The target is ClpS from cyanobacteria (Cyanophyceae), an adapter protein that delivers substrates to the ATP-dependent Clp protease.

Target sequence: MSVETVQKSATVRKIAPRYRVLLHNDEFNSMEYVVQVLIKTVPSLTQPQAVSIMMEAHTNGLALVITCAQEHAEFYCETLKTHGLISTIEPDE

Starting design, a 72-residue minibinder: SSPEEEEDSRRLREALILYYRAIQRGDEEAAAEYRRRAFEIIKKVRPDISEEDLNEAFLVLEALAIAEEEQQ

The predicted pose of the binder on its target:
Amino acid sequence: MSVETVQKSATVRKIAPRYRVLLHNDEFNSMEYVVQVLIKTVPSLTQPQAVSIMMEAHTNGLALVITCAQEHAEFYCETLKTHGLISTIEPDE
Amino acid sequence: SSPEEEEDSRRLREALILYYRAIQRGDEEAAAEYRRRAFEIIKKVRPDISEEDLNEAFLVLEALAIAEEEQQ
Repeated sequence: MSVETVQKSATVRKIAPRYRVLLHNDEFNSMEYVVQVLIKTVPSLTQPQAVSIMMEAHTNGLALVITCAQEHAEFYCETLKTHGLISTIEPDE
Repeated sequence: SSPEEEEDSRRLREALILYYRAIQRGDEEAAAEYRRRAFEIIKKVRPDISEEDLNEAFLVLEALAIAEEEQQ
């Protein structure tokens, strides 16, 4: 419980174990499909945000989708993969 | 997403549909204005977007808007 009480600081909520959900370049699915899957999977994303993420993966090979709690990150990543996208997660240092 | 982000998303969708309709009726002046509005919102989301990526993003977003409109 060395929690320094998680509630001690607003930043502690941001420091709780978090993972980055990443989208990798996808040459198998249409850009439209990729965007639709992102919006369906991650409800906090708007269409312009999802298009921006898709374009970044297309251009740079990799894009950050969202940073969130581990259980959510695992769920998003698995859901993206179930829909045929290439996704990984990694700890948010 | 924030209320502002949701409003921008709504305005973007509206601009894209109006753009599509303007193109269909041959109204080049209106189409140019709606395209400009859509570009403004896309650049707000991604300020460092290249012109090439901006054009591509616009086409993808338009296709999505048309597809949703044609469903109903």

The site on the target is mostly helical, with one stretch between Met31 and Gln36, another between Gln47 and Thr59, and the loop residues Ser44 and Thr46. All structures and binding effects here are computed predictions, and experiments might show something different. Each trial starts from the parent sequence, the best design so far, and is compared with it.

## Trial 1: S1Q

What does S1Q do at the binder's N-terminus?

Result: Predicted binding is much weaker. The binder's Ser1 makes a backbone-to-backbone hydrogen bond with target Ser44, whereas the glutamine variant cannot be placed reliably on the target. Glutamine has the same backbone atoms, so this bond alone does not explain the loss.

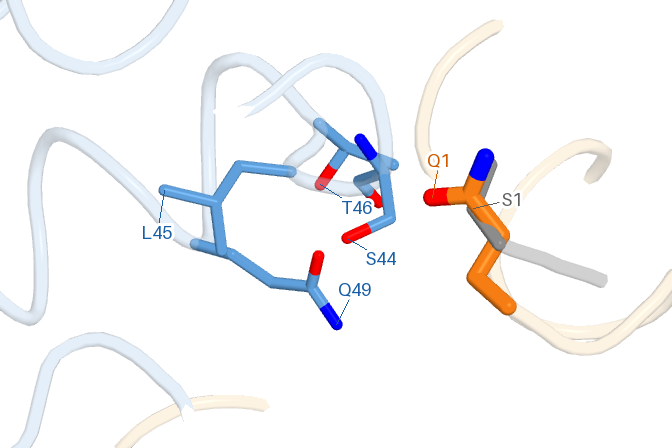
S1Q near target Ser44 and Thr46, with the old side chain in gray, the new one in orange and target residues in blue. In every panel, a dashed line is a polar contact in that particular model; some don't hold up in repeat predictions, and the text doesn't count them.

## Trial 2: R46N

How does R46N, in the loop after the binder's second helix, affect binding?

Result: Predicted binding is greatly improved. Arg46 only grazes target Ser52 and Glu56, while Asn46 rests against Ser52 and hydrogen-bonds to it. A compact, neutral amide probably suits this small hydroxyl group better than a long, charged side chain does. R46N enters the parent sequence.

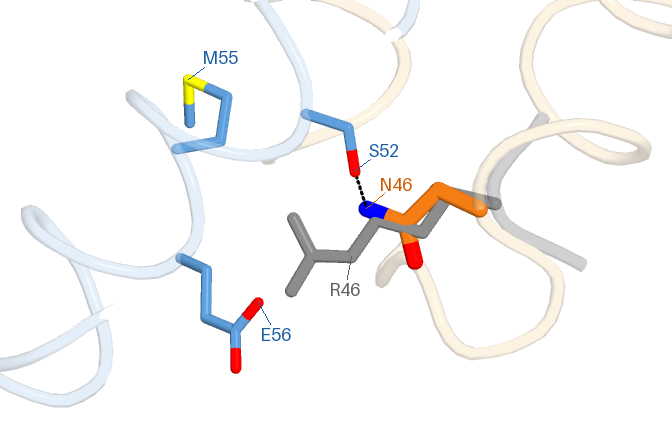
R46N beside target Ser52, Met55 and Glu56.

## Trial 3: S1D, A63E and L64P

What happens when S1D is combined with A63E and L64P in the binder's third helix?

Result: The predicted effect is strongly negative. In the parent sequence, Ser1 bonds to target Ser44, Ala63 brushes target Glu32, and Leu64 lies against target Glu32, Val35 and Gln36. The variant has no dependable bound arrangement. Proline may disrupt the helix and Glu63 may repel Glu32, but the three effects cannot be separated.

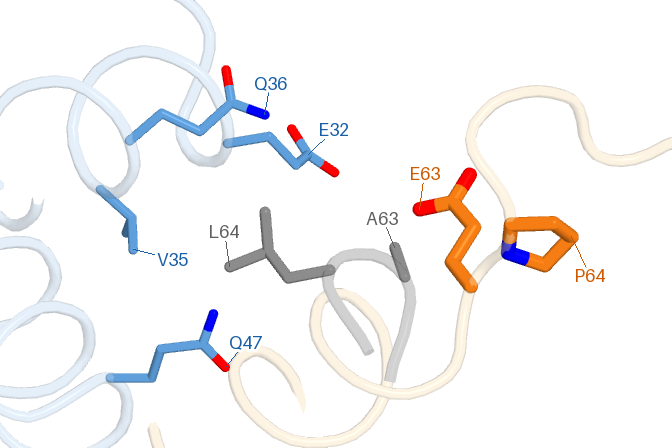
L64P and A63E, overlaid on the parent's pose, near target Glu32, Val35 and Gln36.

## Trial 4: A63L

What follows from A63L, which enlarges a side chain on the third helix?

Result: The change is expected to reduce affinity. Leucine, like alanine, makes only glancing contact with target Glu32. The added nonpolar bulk apparently finds no useful partner beside that charged residue.

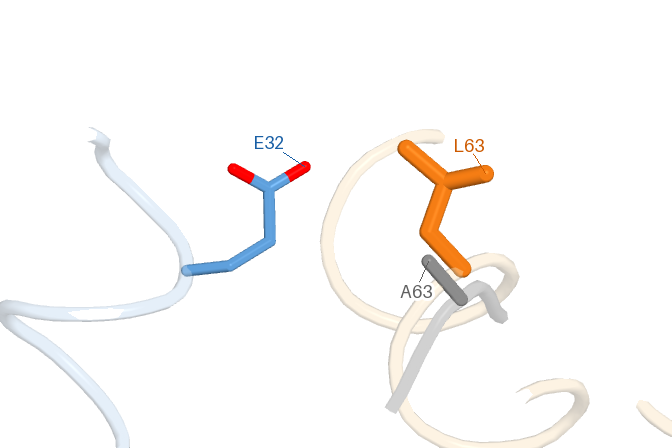
A63L next to target Glu32.

## Trial 5: L12D

How does the binder respond to L12D in its first helix?

Result: Predicted binding is reduced. Leu12 sits against target Pro48, but Asp12 has no lasting contact, probably because a carboxylate is a poor partner for the nonpolar ring. The binder shifts: its Arg13 gains a salt bridge with target Glu56, and its Tyr20 meets target Gln47 and Pro48. Meanwhile, binder Glu5 loses its bond to target Gln49, and binder Ser9 leaves target Thr46 and Pro48.

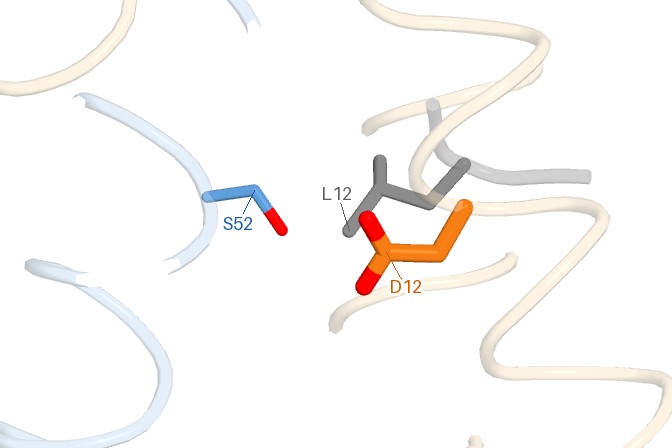
L12D with target Ser52, the old binder overlaid on the new pose.

## Trial 6: E68L

What is the effect of E68L, late in the third helix?

Result: It is predicted to diminish binding sharply. Glu68 hydrogen-bonds to target Gln47, and with leucine the binder's placement becomes uncertain. Leucine's side chain cannot form that bond, which may help secure this end of the helix.

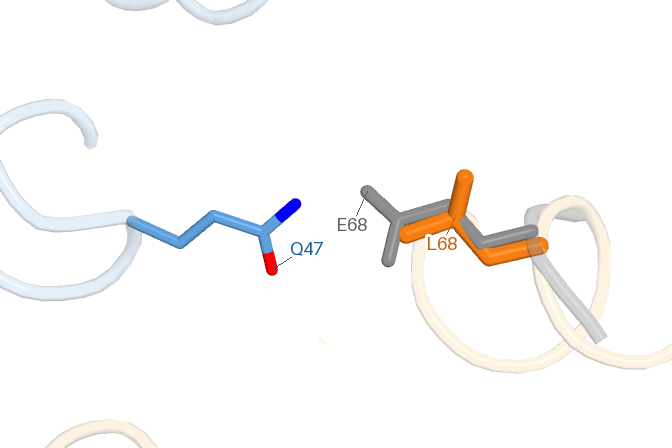
E68L, overlaid on the parent's pose, beside target Gln47.

## Trial 7: S1T

What does S1T, which keeps a hydroxyl and adds a methyl group, do to binding?

Result: Predicted binding is far weaker. Ser1 in the parent sequence holds the backbone of target Ser44 through both its own backbone and its side chain. Thr1 keeps the side-chain hydrogen bond but loses the one between backbones, perhaps because branching alters how the terminus lies.

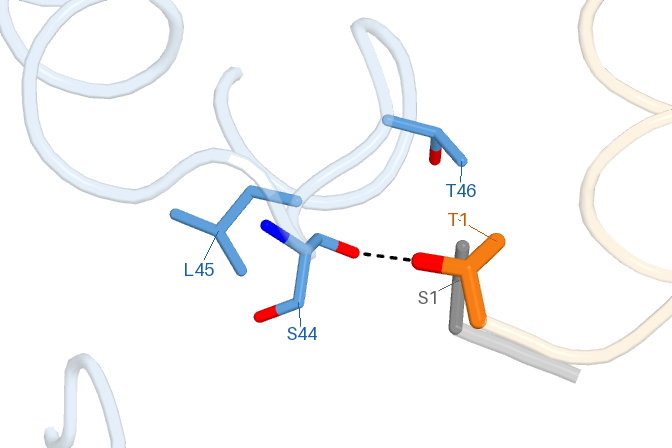
S1T alongside target Ser44, Leu45 and Thr46.

## Trial 8: E56M

How does E56M, on the binder's third helix, fare?

Result: A large reduction in affinity is expected. The binder's Glu56 lies against target Met31 and Met55. Methionine might seem a natural match for them, yet the variant yields no trustworthy complex, and the contacts do not explain why.

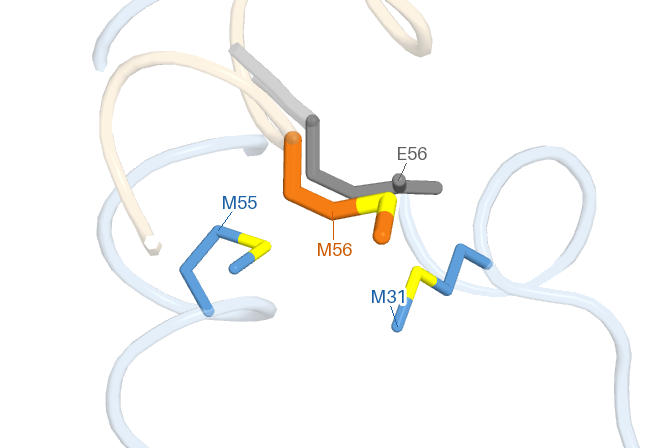
Binder change E56M with target Met31 and Met55.

## Trial 9: E56L

What about E56L, a branched nonpolar residue at the same binder position?

Result: The predicted effect is again strongly negative. Glutamate's contacts with target Met31 and Met55 give way to an uncertain binding arrangement. Possibly glutamate offers its methylene groups to the methionines while keeping a charged tip in water, a combination leucine lacks.

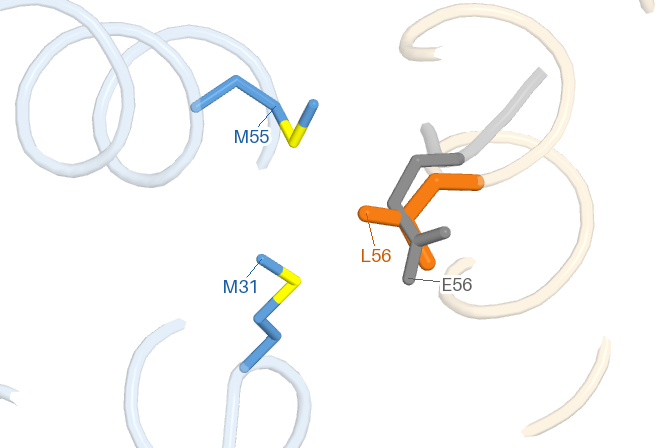
Binder change E56L with target Met31 and Met55.

## Trial 10: V60R

What happens with V60R, midway along the third helix?

Result: Predicted binding is greatly reduced. Val60 nestles against target Met31 and Met54, and the arginine variant has no well-defined position on the target. A long, charged side chain probably fits poorly in this nonpolar patch.

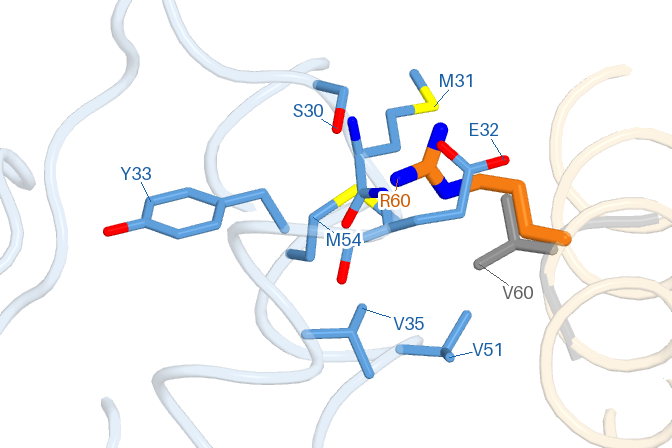
V60R, overlaid on the parent's pose, with target residues including Met31, Val35, Val51 and Met54.

## Trial 11: S1Q, E56I and L64E

How do S1Q at the terminus and E56I and L64E on the third helix act together?

Result: They are predicted to diminish binding severely. The original residues contact target Ser44, the Met31 and Met55 pair, and the Val35 region, respectively; the variant cannot be positioned with confidence. Charge beside Val35 may be costly, but S1Q alone already has a large negative predicted effect, so the other changes' shares are unknown.

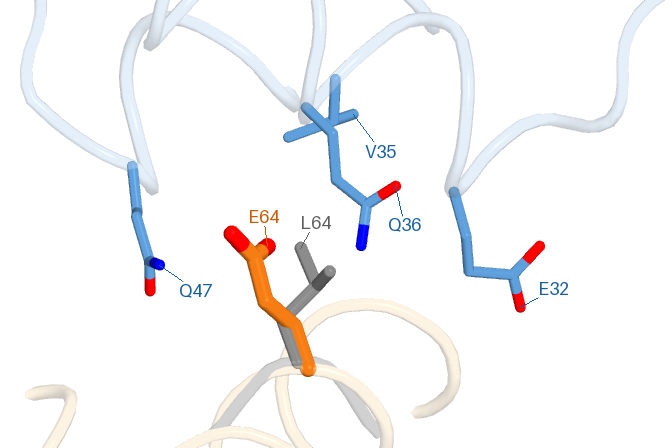
L64E, overlaid on the parent's pose, near target Glu32, Val35 and Gln36.

## Trial 12: E5D

What comes of E5D, which shortens an acidic side chain in the first helix?

Result: Predicted binding is stronger. Both Glu5 and Asp5 hydrogen-bond to target Gln49, so the gain involves no new partner. The shorter side chain may give up less freedom in forming the bond. E5D joins R46N in the parent sequence.

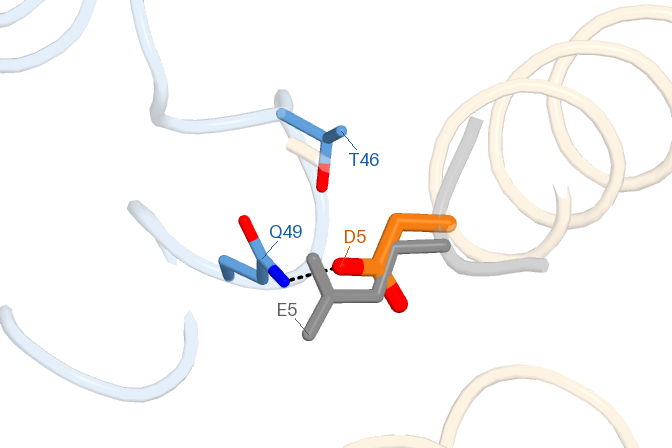
E5D near target Thr46 and Gln49.

## Trial 13: D5R

What does reversing that charge with D5R do?

Result: It is expected to reduce affinity greatly. Asp5 bonds to target Gln49, whereas Arg5 leaves the modelled complex in doubt. Arginine is much longer and donates hydrogen bonds where aspartate accepts them, so it probably cannot reproduce the geometry.

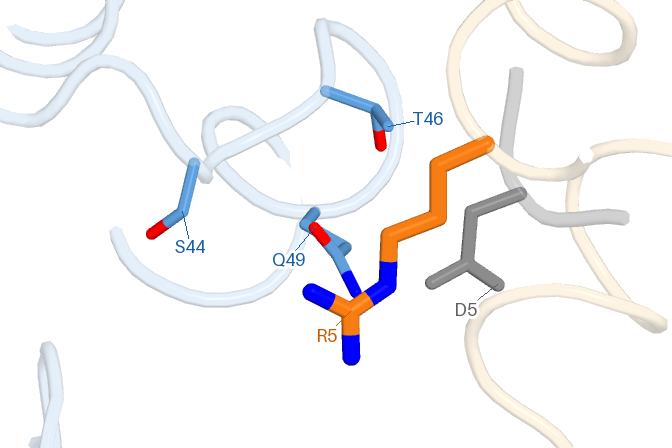
D5R with target Ser44, Thr46 and Gln49.

## Trial 14: E56M

How does E56M behave now that the binder carries Asp5?

Result: Predicted binding is much weaker. This time Met56 does settle against target Met31 and Met55, just as glutamate does. Touching the same partners evidently is not enough, which suggests that glutamate's charge or polarity contributes something these contacts do not reveal.

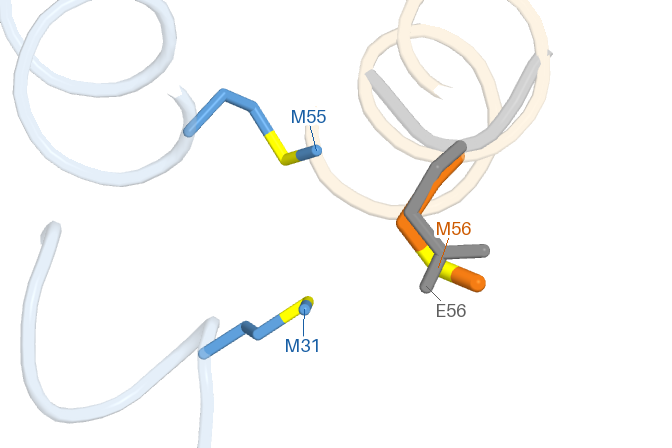
E56M on the binder, beside target Met31 and Met55.

## Trial 15: D5L

What is the outcome of D5L, which removes a charge from the first helix?

Result: The predicted effect is large and negative. With leucine in place of Asp5, no reliable binding mode emerges. Its side chain cannot hydrogen-bond to target Gln49, consistent with this position favoring an acceptor.

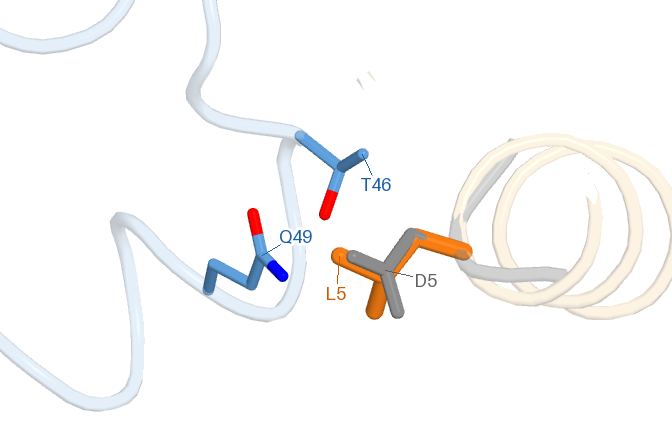
D5L, overlaid on the parent's pose, near target Thr46 and Gln49.

## Trial 16: S9A

What happens when S9A removes a hydroxyl from the first helix?

Result: The change is predicted to boost binding. Ala9 keeps serine's contacts with target Thr46 and Pro48, and binder Ser1 regains a side-chain hydrogen bond to the backbone of target Ser44. Alanine favors helices and suits a nonpolar ring, so it may seat this segment better. S9A is carried forward.

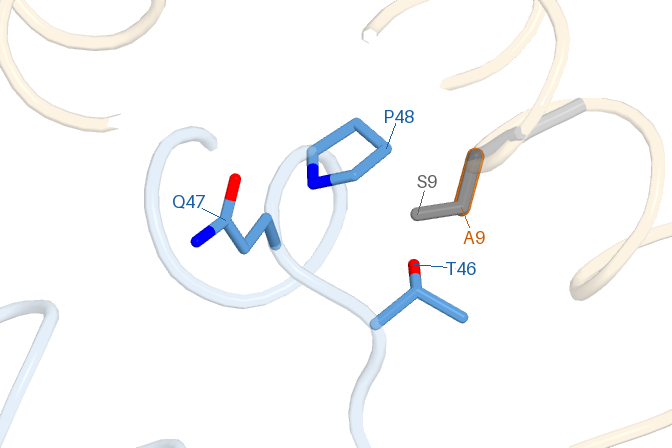
S9A beside target Thr46, Gln47 and Pro48.

## Trial 17: A67R

How does A67R, toward the end of the third helix, affect binding?

Result: Predicted binding is essentially unchanged. Ala67 has no persistent contact, and Arg67 merely skims target Glu32 and Gln36. No salt bridge appears despite the opposite charge on Glu32, and the parent sequence keeps alanine.

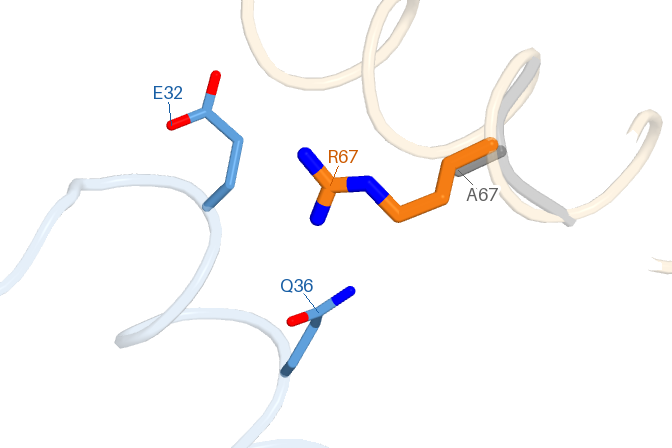
A67R near target Glu32 and Gln36.

## Trial 18: N46Q, D53S and A67E

What is the combined effect of N46Q in the loop with D53S and A67E on the third helix?

Result: Together they are expected to enhance affinity. Gln46 preserves the packing and hydrogen bond with target Ser52. Ser53 keeps aspartate's bond to target Thr59 but loses its contact with target Met55. Glu67 adds a hydrogen bond to target Gln36, which alanine cannot make.

Like charges also come close: binder Glu67 to target Glu32, and binder Asp48 to target Glu56. The new bond may help offset them, but no single change can be credited. All three are kept.

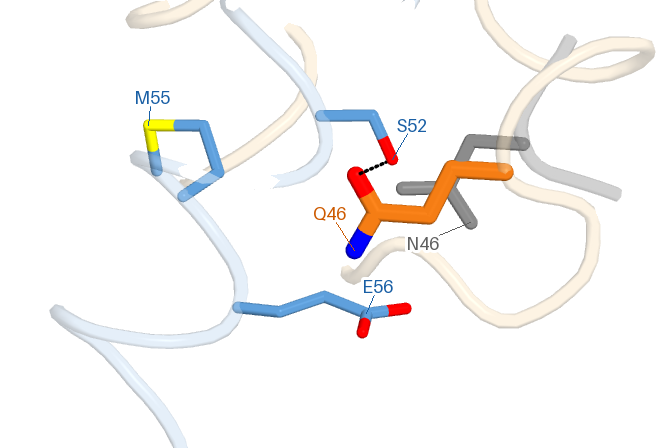
N46Q with target Ser52, Met55 and Glu56.

## What ClpS wants from a binder

The best design comes from trial 18 and differs from the start by E5D, S9A, R46Q, D53S and A67E. Its predicted binding is far stronger than the starting design's, and its interface is modelled with confidence.

Final sequence: SSPEDEEDARRLREALILYYRAIQRGDEEAAAEYRRRAFEIIKKVQPDISEESLNEAFLVLEALAIEEEEQQ

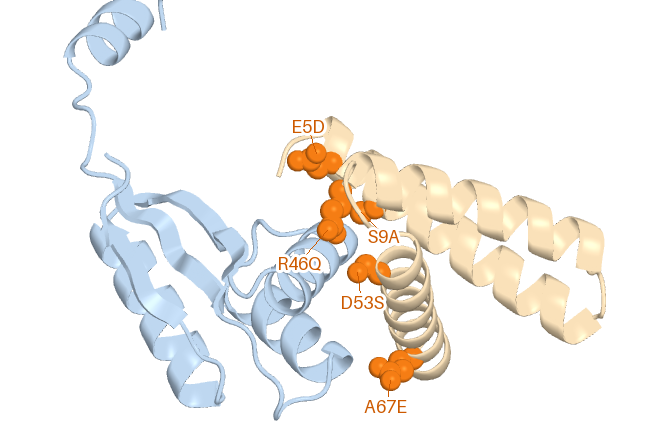
The final complex, with the target in pale blue, the binder in pale orange and side chains that differ from the start as orange spheres.

The predictions favor nonpolar binder residues against the target's nonpolar surface: Ala9, Leu12 and Val45 around target Pro48, Val60 at Met31, Leu61 at Val51, and Leu64 at Val35. Of these, Val45 and Leu61 are never varied, and Leu64 changes only in combinations.

Around this core, they favor particular hydrogen-bonding residues on the binder: serine at position 1 for target Ser44, a short acid at 5 for Gln49, an amide at 46 for Ser52, and glutamate at 68 for Gln47. Binder Ser53 and Glu67 bond to target Thr59 and Gln36, though they are supported only as part of a group. Binder position 56 does best as glutamate despite its methionine neighbors.

The predictions argue against aspartate at binder position 12, arginine at 60, leucine at 63, and even a conservative replacement of Ser1. They also disfavor reversing the charge at position 5 or exchanging the acids at 5, 56 and 68 for nonpolar side chains.